# Side-chain changes in a nanobody against a Mariniradius HPt domain-containing protein

The starting design was a nanobody (VHH) that sat against a helical face of an HPt domain-containing protein from Mariniradius, using all three CDR loops and part of its framework. Structures and effects on binding were all computed, with outcomes judged by an interface score rather than by experiment. Residues are numbered sequentially along each chain, not by an antibody scheme.

Target: MSTNPPPVNFDRVEEMAEGDADFRAELISALFKSLSELKEKYLEGAEKHDLEILSQIRHKVKPALALFEIQTVESIIQEGKQILQNQGFGEAFLEHLAQFLDAIDDAVAVVEAELGNTPEA

Starting design: EVQLVESGGGQVETGGSLRLSCQASGSTFSIRRSAWFRQRPGKEREFVATIHIRYGLITYGSSVKGRFTISRDNAKSTVYLQMNSLKPEDTAVYYCYARLIYTDSWGQGTQVTVSS

Backbone model:
């Protein structure tokens, strides 16, 4: 059995919010939207075998992944880039896609639960 | 927490078939992906097959594609690996794997031996 690292570092959210509940809610909502878009576009690019879609979504989400220290997702999408460069769209990429879905679903679930604990602005 | 127990391993001749079972117990509704891995003598553990419950994604290692089939029985919380056209190179300890939220679980392994 292995334990995966935490999918999201909420310490960064608390640092940025500095006790401002409205701003905290905005940060968590923006993160949720970014992760949801990453999942949607990554699946689209994978389904269509579209390297440009995958490249664009990796670039677009990079600031959010870095800001909130979502290292597991960041690492996995970089591994997918390497698999595509070396082996293309094949069985290795499909196994990577399963791991990506694990990681993104973990992150979305955690952020979605945190939205439920966030007071309305 | 989930416990995984493999069964169905054993000895078989080249060209034969075996069906492995992986029974899950505990918080089985939390399982998001099931998979089979194997460790051949003197080799690192390697991917064999996966089935992603939510997305229906099924994929196979290149050395087993076309010969092995992964399937799942939701009512029994059991994952299967049907292994056909077995070769001596398929000799390994086969491990069941389950991915949950934030963690994963491994079975103890079951030995498959394919004789010439």
């Amino acid at each position: 059995m292995s334990t995966n690292p935490p999918p999201v570092n909420f310490d960064r959210v608390e640092e940025m919010a500095e006790g401002d509940a409205d701003f905290r809610a905005e940060l968590i909502s923006a993160l949720f939207k970014s992760l949801s878009e990453l999942k949607e576009k990554y699946l689209e690019g994978a389904e269509k075998h579209d390297l440009e879609i995958l490249s664009q979504i990796r670039h677009k989400v990079k600031p959010a992944l870095a800001l909130f220290e979502i290292q597991t997702v960041e690492s996995i999408i970089q591994e997918g880039k390497q698999i595509l460069q070396n082996q293309g769209f094949g069985e290795a990429f499909l196994e990577h896609l399963a791991q990506f879905l694990d990681a993104i679903d973990d992150a979305v679930a955690v952020v979605e639960a945190e939205l439920g604990n966030t007071p309305e602005a | 927490e989930v416990q995984l127990v493999e069964s169905g391993g054993g000895q078989v001749e080249t060209g034969g078939s075996l069906r492995l079972s992986c029974q899950a117990s505990g918080s089985t509704f939390s399982i998001r992906r099931s998979a089979w891995f194997r460790q051949r003598p003197g080799k690192e553990r390697e991917f064999v097959a996966t089935i992603h419950i939510r997305y229906g994604l099924i994929t196979y290692g290149s050395s087993v594609k076309g010969r092995f089939t992964i399937s799942r029985d939701n009512a029994k919380s059991t994952v299967y690996l049907q292994m056909n056209s077995l070769k001596p190179e398929d000799t390994a300890v086969y491990y069941c794997y389950a991915r949950l939220i934030y963690t994963d679980s491994w079975g103890q392994g079951t030995q498959v031996t394919v004789s010439s």

The binder's Arg32, Arg33 and Arg99 formed salt bridges with the target's Asp102 and Asp106. In CDR2, His52, Tyr55 and Leu57 covered the target's Leu97, Ala98 and Leu101, and Arg54 lay near target Lys39. The binder's Thr59 and Lys65 held target Glu91 at one end of the site, and its Tyr102 reached target Pro7 and Val110 at the other. Each step was made on the working design, the best one so far.

## Arginine 33 to lysine

Changing arginine 33 to lysine in CDR1 made the design rank far worse. Arg33 had rested on target Ala98 and formed a salt bridge with target Asp102; the variant could not be docked with confidence. Lysine kept the charge, so arginine's reach and flat guanidinium group probably mattered.

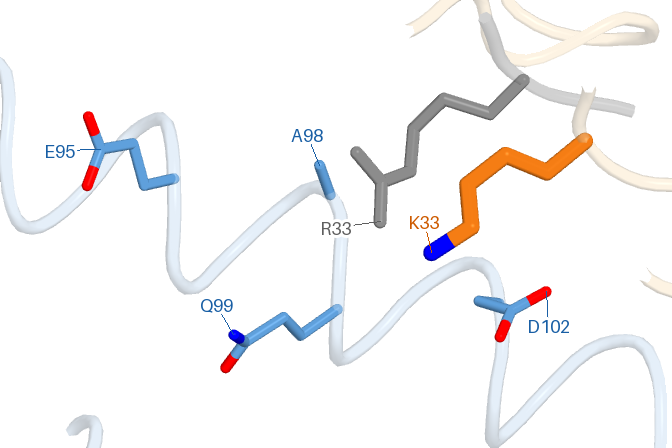
Arginine 33 to lysine near target Ala98 and Asp102, with the old side chain gray, the new one orange and target residues blue. Throughout, dashed lines are the polar contacts of just the one model drawn; only those that persist from model to model count as bonds in the text.

## Arginine 32 to lysine

With arginine 32 changed to lysine, the design was superior by the score. Lys32 kept the salt bridge to target Asp106 but lost a hydrogen bond to the backbone of target Asp102. The binder's His52 moved from target Leu101 to Ala98 and hydrogen-bonded to Asp102, while its Leu57 gained target Leu94. The slimmer side chain may have let CDR2 settle differently. This became the working design.

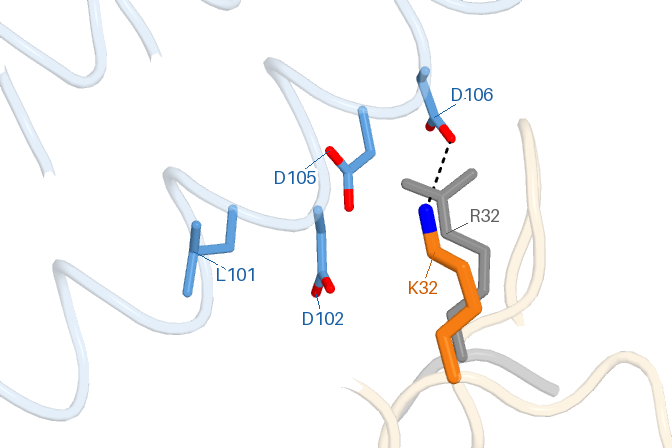
Arginine 32 to lysine, with target Asp102, Asp105 and Asp106.

## Tyrosine 55 to methionine

Tyrosine 55 to methionine, in CDR2, ranked far worse. The tyrosine had hydrogen-bonded to the target's Lys39 and Asp105 and lain against both, as well as Leu101. Methionine has neither ring nor hydroxyl, which may explain why no reliable pose emerged.

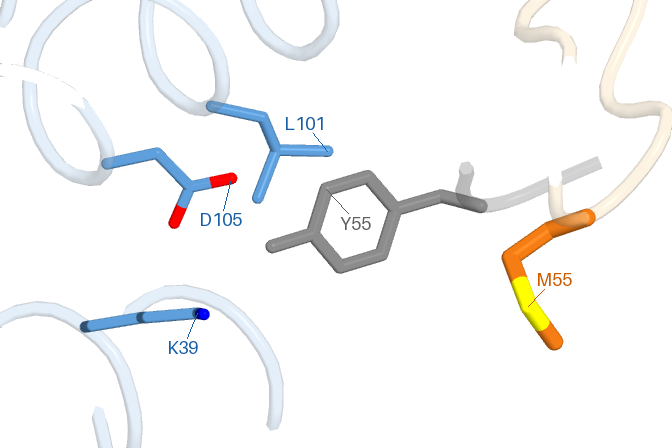
Tyrosine 55 to methionine, laid onto the earlier pose beside target Lys39, Leu101 and Asp105.

## Tyrosine 102 to asparagine

Changing tyrosine 102 to asparagine in CDR3 gave a design far inferior by the score. Asn102 still touched target Asp106 and kept the backbone hydrogen bond to it, but no longer reached target Pro7 or Val110. The binder's Arg33 also lost a salt bridge to target Glu95, and its His52 returned to target Leu101. A small polar group was apparently poor cover for the nonpolar patch.

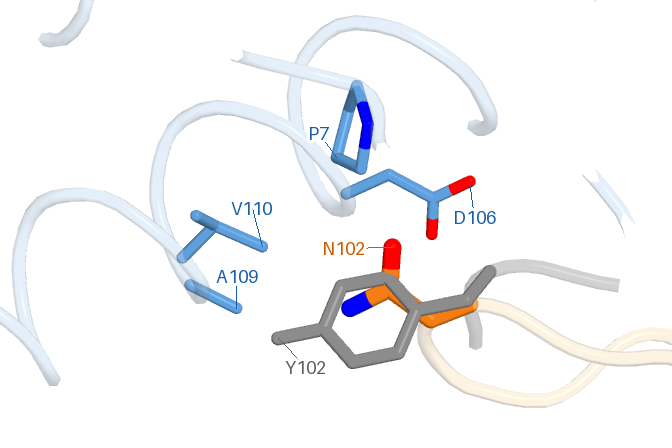
Tyrosine 102 to asparagine, with target Pro7, Asp106 and Val110.

## Lysine 32 to glutamine, threonine 59 to asparagine, aspartate 104 to isoleucine

Together, lysine 32 to glutamine, threonine 59 to asparagine and aspartate 104 to isoleucine ranked far worse. The complex could not be modelled confidently. Glutamine could not replace the salt bridge to target Asp106, and Thr59 had hydrogen-bonded to target Glu91 while touching Leu94 and Glu95. The binder's Asp104 had made no lasting contact. No single change could be blamed.

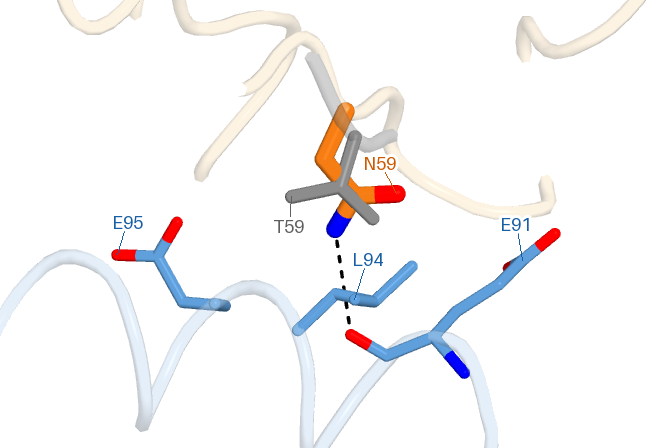
Threonine 59 to asparagine, with target Glu91, Leu94 and Glu95.

## Arginine 33 to tryptophan, leucine 100 to isoleucine, isoleucine 101 to alanine

The design was far inferior by the score after arginine 33 became tryptophan, leucine 100 isoleucine and isoleucine 101 alanine. Its placement was uncertain. Tryptophan could not reproduce the salt bridges to target Glu95 and Asp102, a plausible cause, though not isolated here. In CDR3, Ile101 had rested on target Asp106, which Leu100 only grazed.

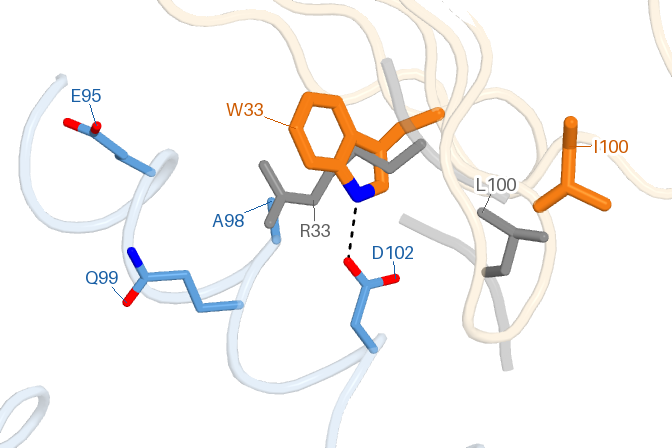
Arginine 33 to tryptophan and leucine 100 to isoleucine, with target Glu95, Ala98 and Asp102.

## Arginine 33 to lysine, leucine 57 to isoleucine, isoleucine 101 to valine

Combining arginine 33 to lysine, leucine 57 to isoleucine and isoleucine 101 to valine ranked far worse, without a dependable pose. Leu57 had covered the target's Leu94, Leu97 and Ala98, and Ile101 had met its Asp106. Lys33 alone had already been very costly, so the step revealed little about the other two changes.

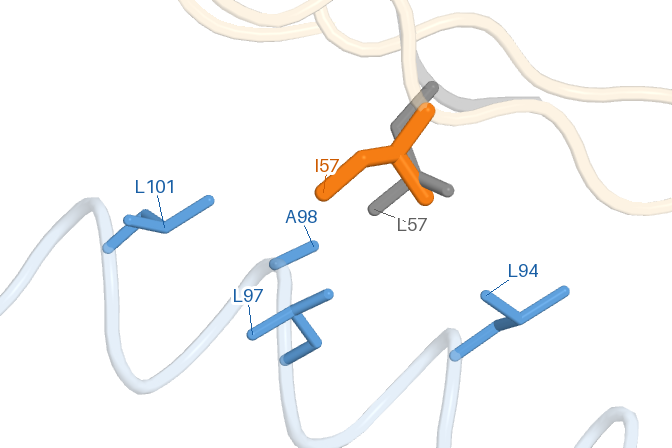
Leucine 57 to isoleucine, with target Leu94, Leu97 and Ala98.

## Tyrosine 102 to phenylalanine

Tyrosine 102 to phenylalanine left the ranking essentially unchanged. Phe102 touched the same target residues, Pro7, Asp106 and Val110, and kept the backbone hydrogen bond to Asp106. The ring therefore seemed sufficient without its hydroxyl. The working design retained tyrosine.

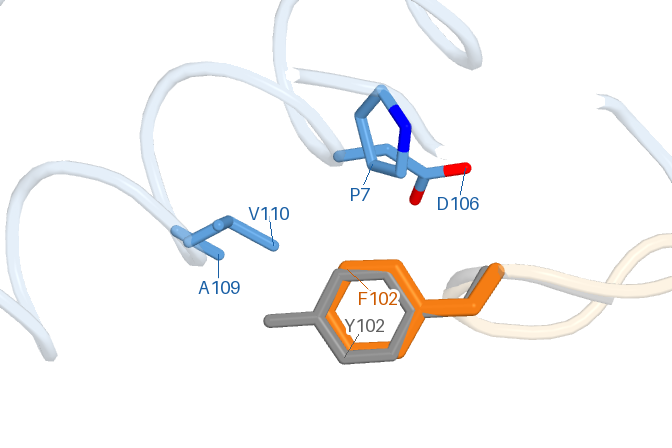
Tyrosine 102 to phenylalanine, with target Pro7, Asp106 and Val110.

## Isoleucine 53 to proline, isoleucine 101 to leucine, tyrosine 102 to phenylalanine

Isoleucine 53 to proline, isoleucine 101 to leucine and tyrosine 102 to phenylalanine together ranked better, and all three were carried forward. The binder's Leu101 extended beyond target Asp106 to Asp105 and Ala109. Phe102 kept the tyrosine's contacts, and position 53 had no steady contact before or after. Elsewhere, the binder's Tyr55 gained target Leu43, its His52 traded target Ala98 and Asp102 for Leu101, and its Arg33 lost target Glu95. Since Phe102 alone had been neutral, the leucine's wider packing or a proline-stiffened CDR2 may have helped, but neither was tested separately.

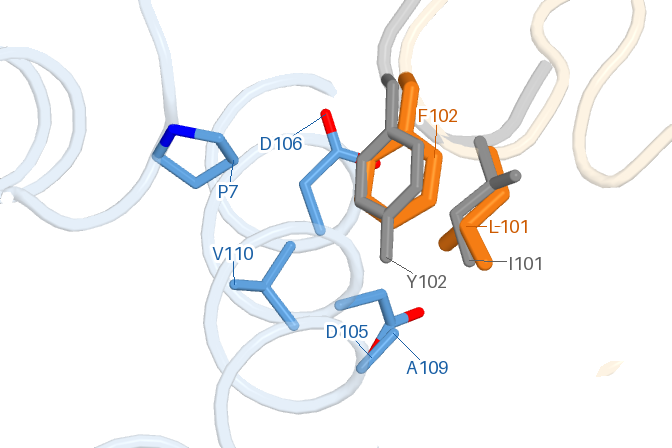
Tyrosine 102 to phenylalanine and isoleucine 101 to leucine, with target Pro7, Asp105, Asp106, Ala109 and Val110.

## Tyrosine 55 to leucine

Changing tyrosine 55 to leucine was far inferior by the score. Tyr55 had hydrogen-bonded to target Lys39 and Asp105 while lying against Lys39, Leu43 and Leu101. As with methionine, no convincing pose was found, suggesting that hydrophobicity alone was insufficient on this partly charged surface.

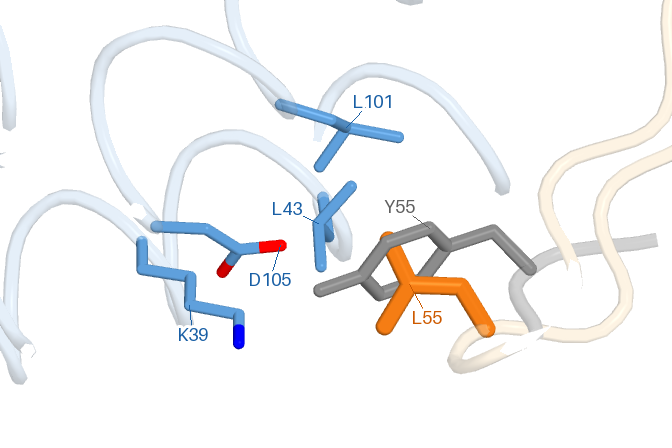
Tyrosine 55 to leucine, with target Lys39, Leu43, Leu101 and Asp105.

## Leucine 57 to proline

The design ranked far worse with leucine 57 changed to proline. Leu57 had sat on target Leu94 and Ala98, and the variant had no trustworthy placement. Proline reaches less far and constrains the backbone, either of which could have disrupted this packing.

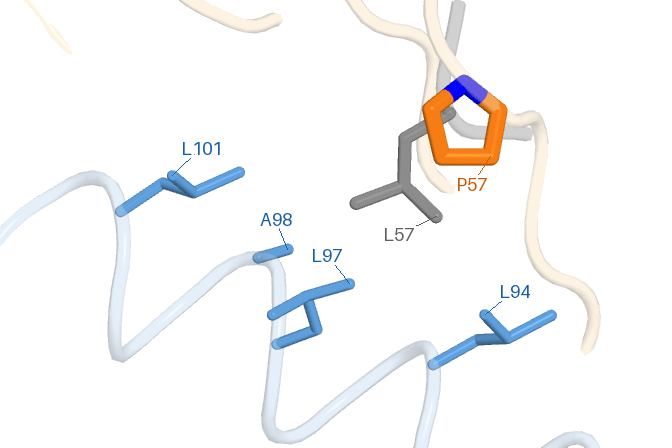
Leucine 57 to proline, laid onto the earlier pose beside target Leu94, Leu97 and Ala98.

## Arginine 54 to glutamate

Arginine 54 to glutamate was superior by the score and entered the working design. Arg54 had placed a positive charge near the target's likewise positive Lys39. Glu54 made no steady contact, so the benefit probably came from relieving that repulsion. The binder's Lys32 also gained packing and a salt bridge with target Asp105, which may have contributed.

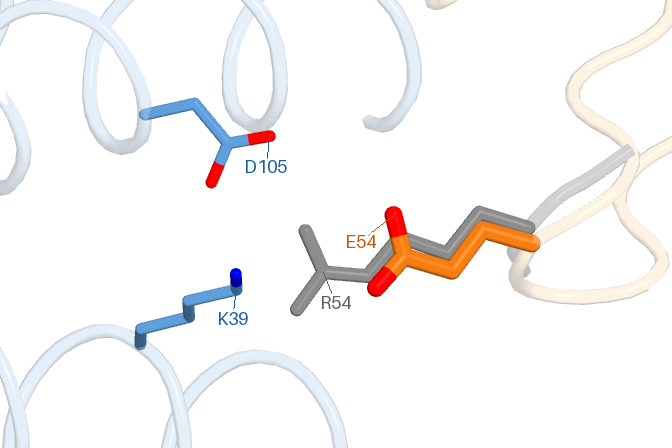
Arginine 54 to glutamate, with target Lys39 and Asp105.

## Histidine 52 to asparagine

With histidine 52 changed to asparagine, the design ranked far worse. His52 had leaned on target Leu101, whereas Asn52 only brushed target Asp102 and Asp105, and the nanobody adopted a different pose. The imidazole ring may have helped to seat CDR2 on the helix.

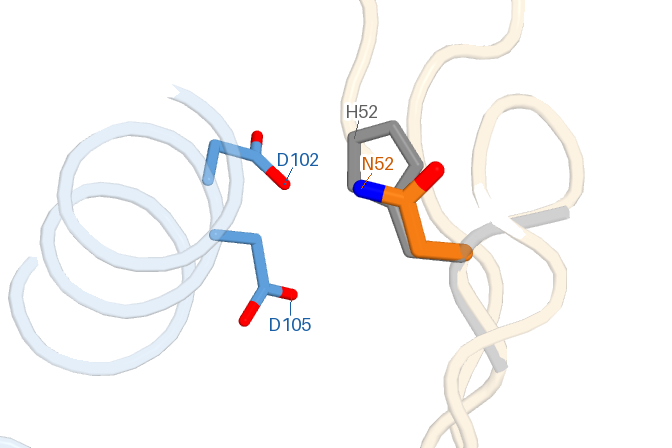
Histidine 52 to asparagine, with the old binder laid onto the new pose near target Asp102 and Asp105.

## Arginine 33 to glutamate

Arginine 33 to glutamate proved far inferior by the score. No pose could be assigned confidently. In the earlier arrangement, a negative charge would have faced target Asp102, presumably turning a salt bridge into a repulsion.

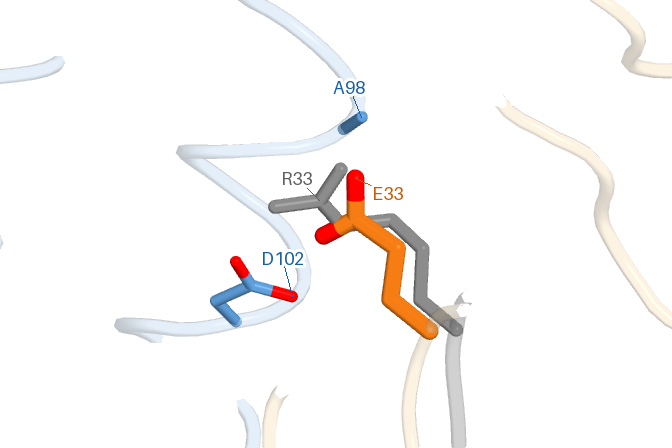
Arginine 33 to glutamate, laid onto the earlier pose beside target Ala98 and Asp102.

## Leucine 57 to glycine

Changing leucine 57 to glycine ranked far worse and left the docking unresolved. It removed the side chain covering the target's Leu94, Leu97 and Ala98. Taken with the proline result, this suggested that the patch needed a sizeable nonpolar partner.

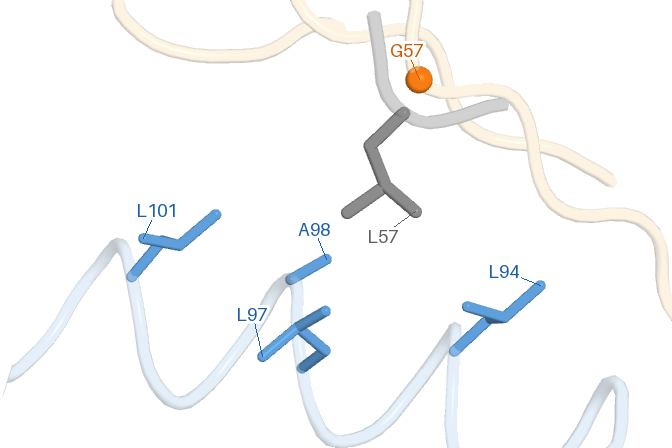
Leucine 57 to glycine, laid onto the earlier pose beside target Leu94, Leu97 and Ala98.

## Isoleucine 58 to leucine, leucine 101 to isoleucine, phenylalanine 102 to tryptophan

Isoleucine 58 to leucine, leucine 101 to isoleucine and phenylalanine 102 to tryptophan were jointly far inferior by the score. Position 58 still only skimmed target Leu94, and position 101 still met target Asp105 and Ala109. Trp102 gained target Pro6 and kept Pro7, Val110 and the backbone hydrogen bond, but stopped packing against Asp106 and Ala109. The binder's Lys32 lost its salt bridge to target Asp105. The larger ring may have fitted poorly, though its effect was not isolated.

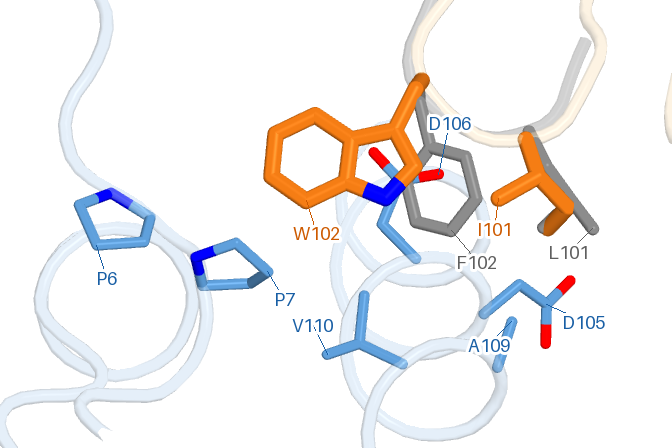
Phenylalanine 102 to tryptophan and leucine 101 to isoleucine, with target Pro6, Pro7, Asp105, Ala109 and Val110.

## Arginine 33 to isoleucine

Arginine 33 to isoleucine ranked far worse, with no credible pose. Isoleucine might have suited target Ala98 but could not pair with Asp102. Every replacement tried here had fared badly, suggesting that both arginine's charge and its shape were needed.

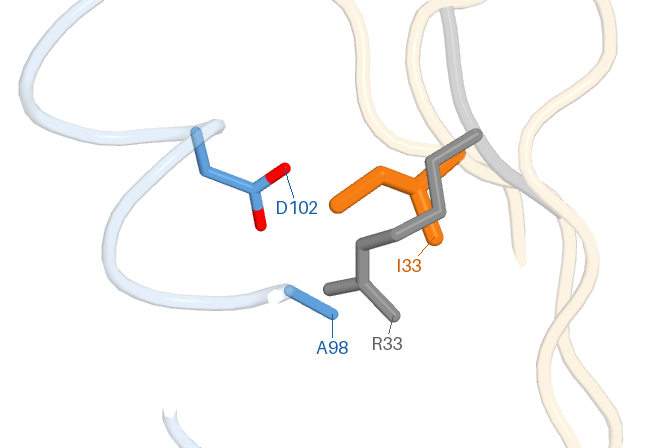
Arginine 33 to isoleucine, laid onto the earlier pose beside target Ala98 and Asp102.

## The resulting design and the target's preferences

The best design overall carried arginine 32 to lysine, isoleucine 53 to proline, arginine 54 to glutamate, isoleucine 101 to leucine and tyrosine 102 to phenylalanine. It ranked far better than the start, and its interface was predicted with confidence.

Final design: EVQLVESGGGQVETGGSLRLSCQASGSTFSIKRSAWFRQRPGKEREFVATIHPEYGLITYGSSVKGRFTISRDNAKSTVYLQMNSLKPEDTAVYYCYARLLFTDSWGQGTQVTVSS

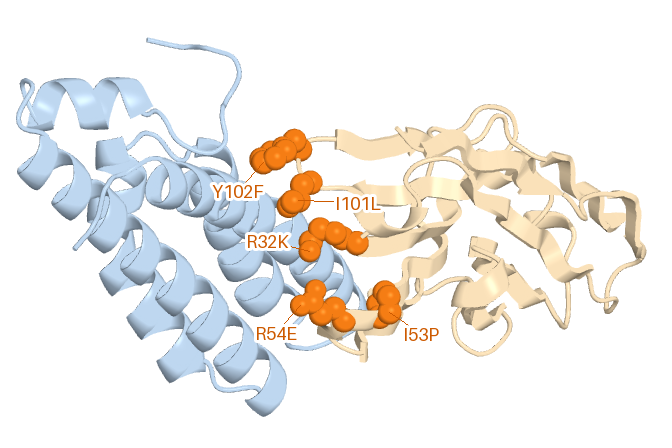
The whole final complex, with the target pale blue, the binder pale orange and side chains that differ from the start as orange spheres.

The predictions favored positive side chains facing the target's Asp102, Asp105 and Asp106: arginine specifically at binder position 33 and lysine at 32, alongside the untested Arg99. In CDR2, they favored histidine at 52 against target Leu101, tyrosine at 55 for both packing and hydrogen bonding at target Lys39, and leucine at 57 over target Leu94, Leu97 and Ala98. In CDR3, they favored phenylalanine or tyrosine at 102 over target Pro7 and Val110 and, less certainly, leucine at 101 beside target Ala109. The binder's Thr59 and Lys65 continued to hold target Glu91, though neither was varied alone.

The predictions argued against replacing the binder's Arg33, placing a positive charge at 54 near target Lys39, shrinking the side chain at 57, or losing the rings at 52, 55 and 102.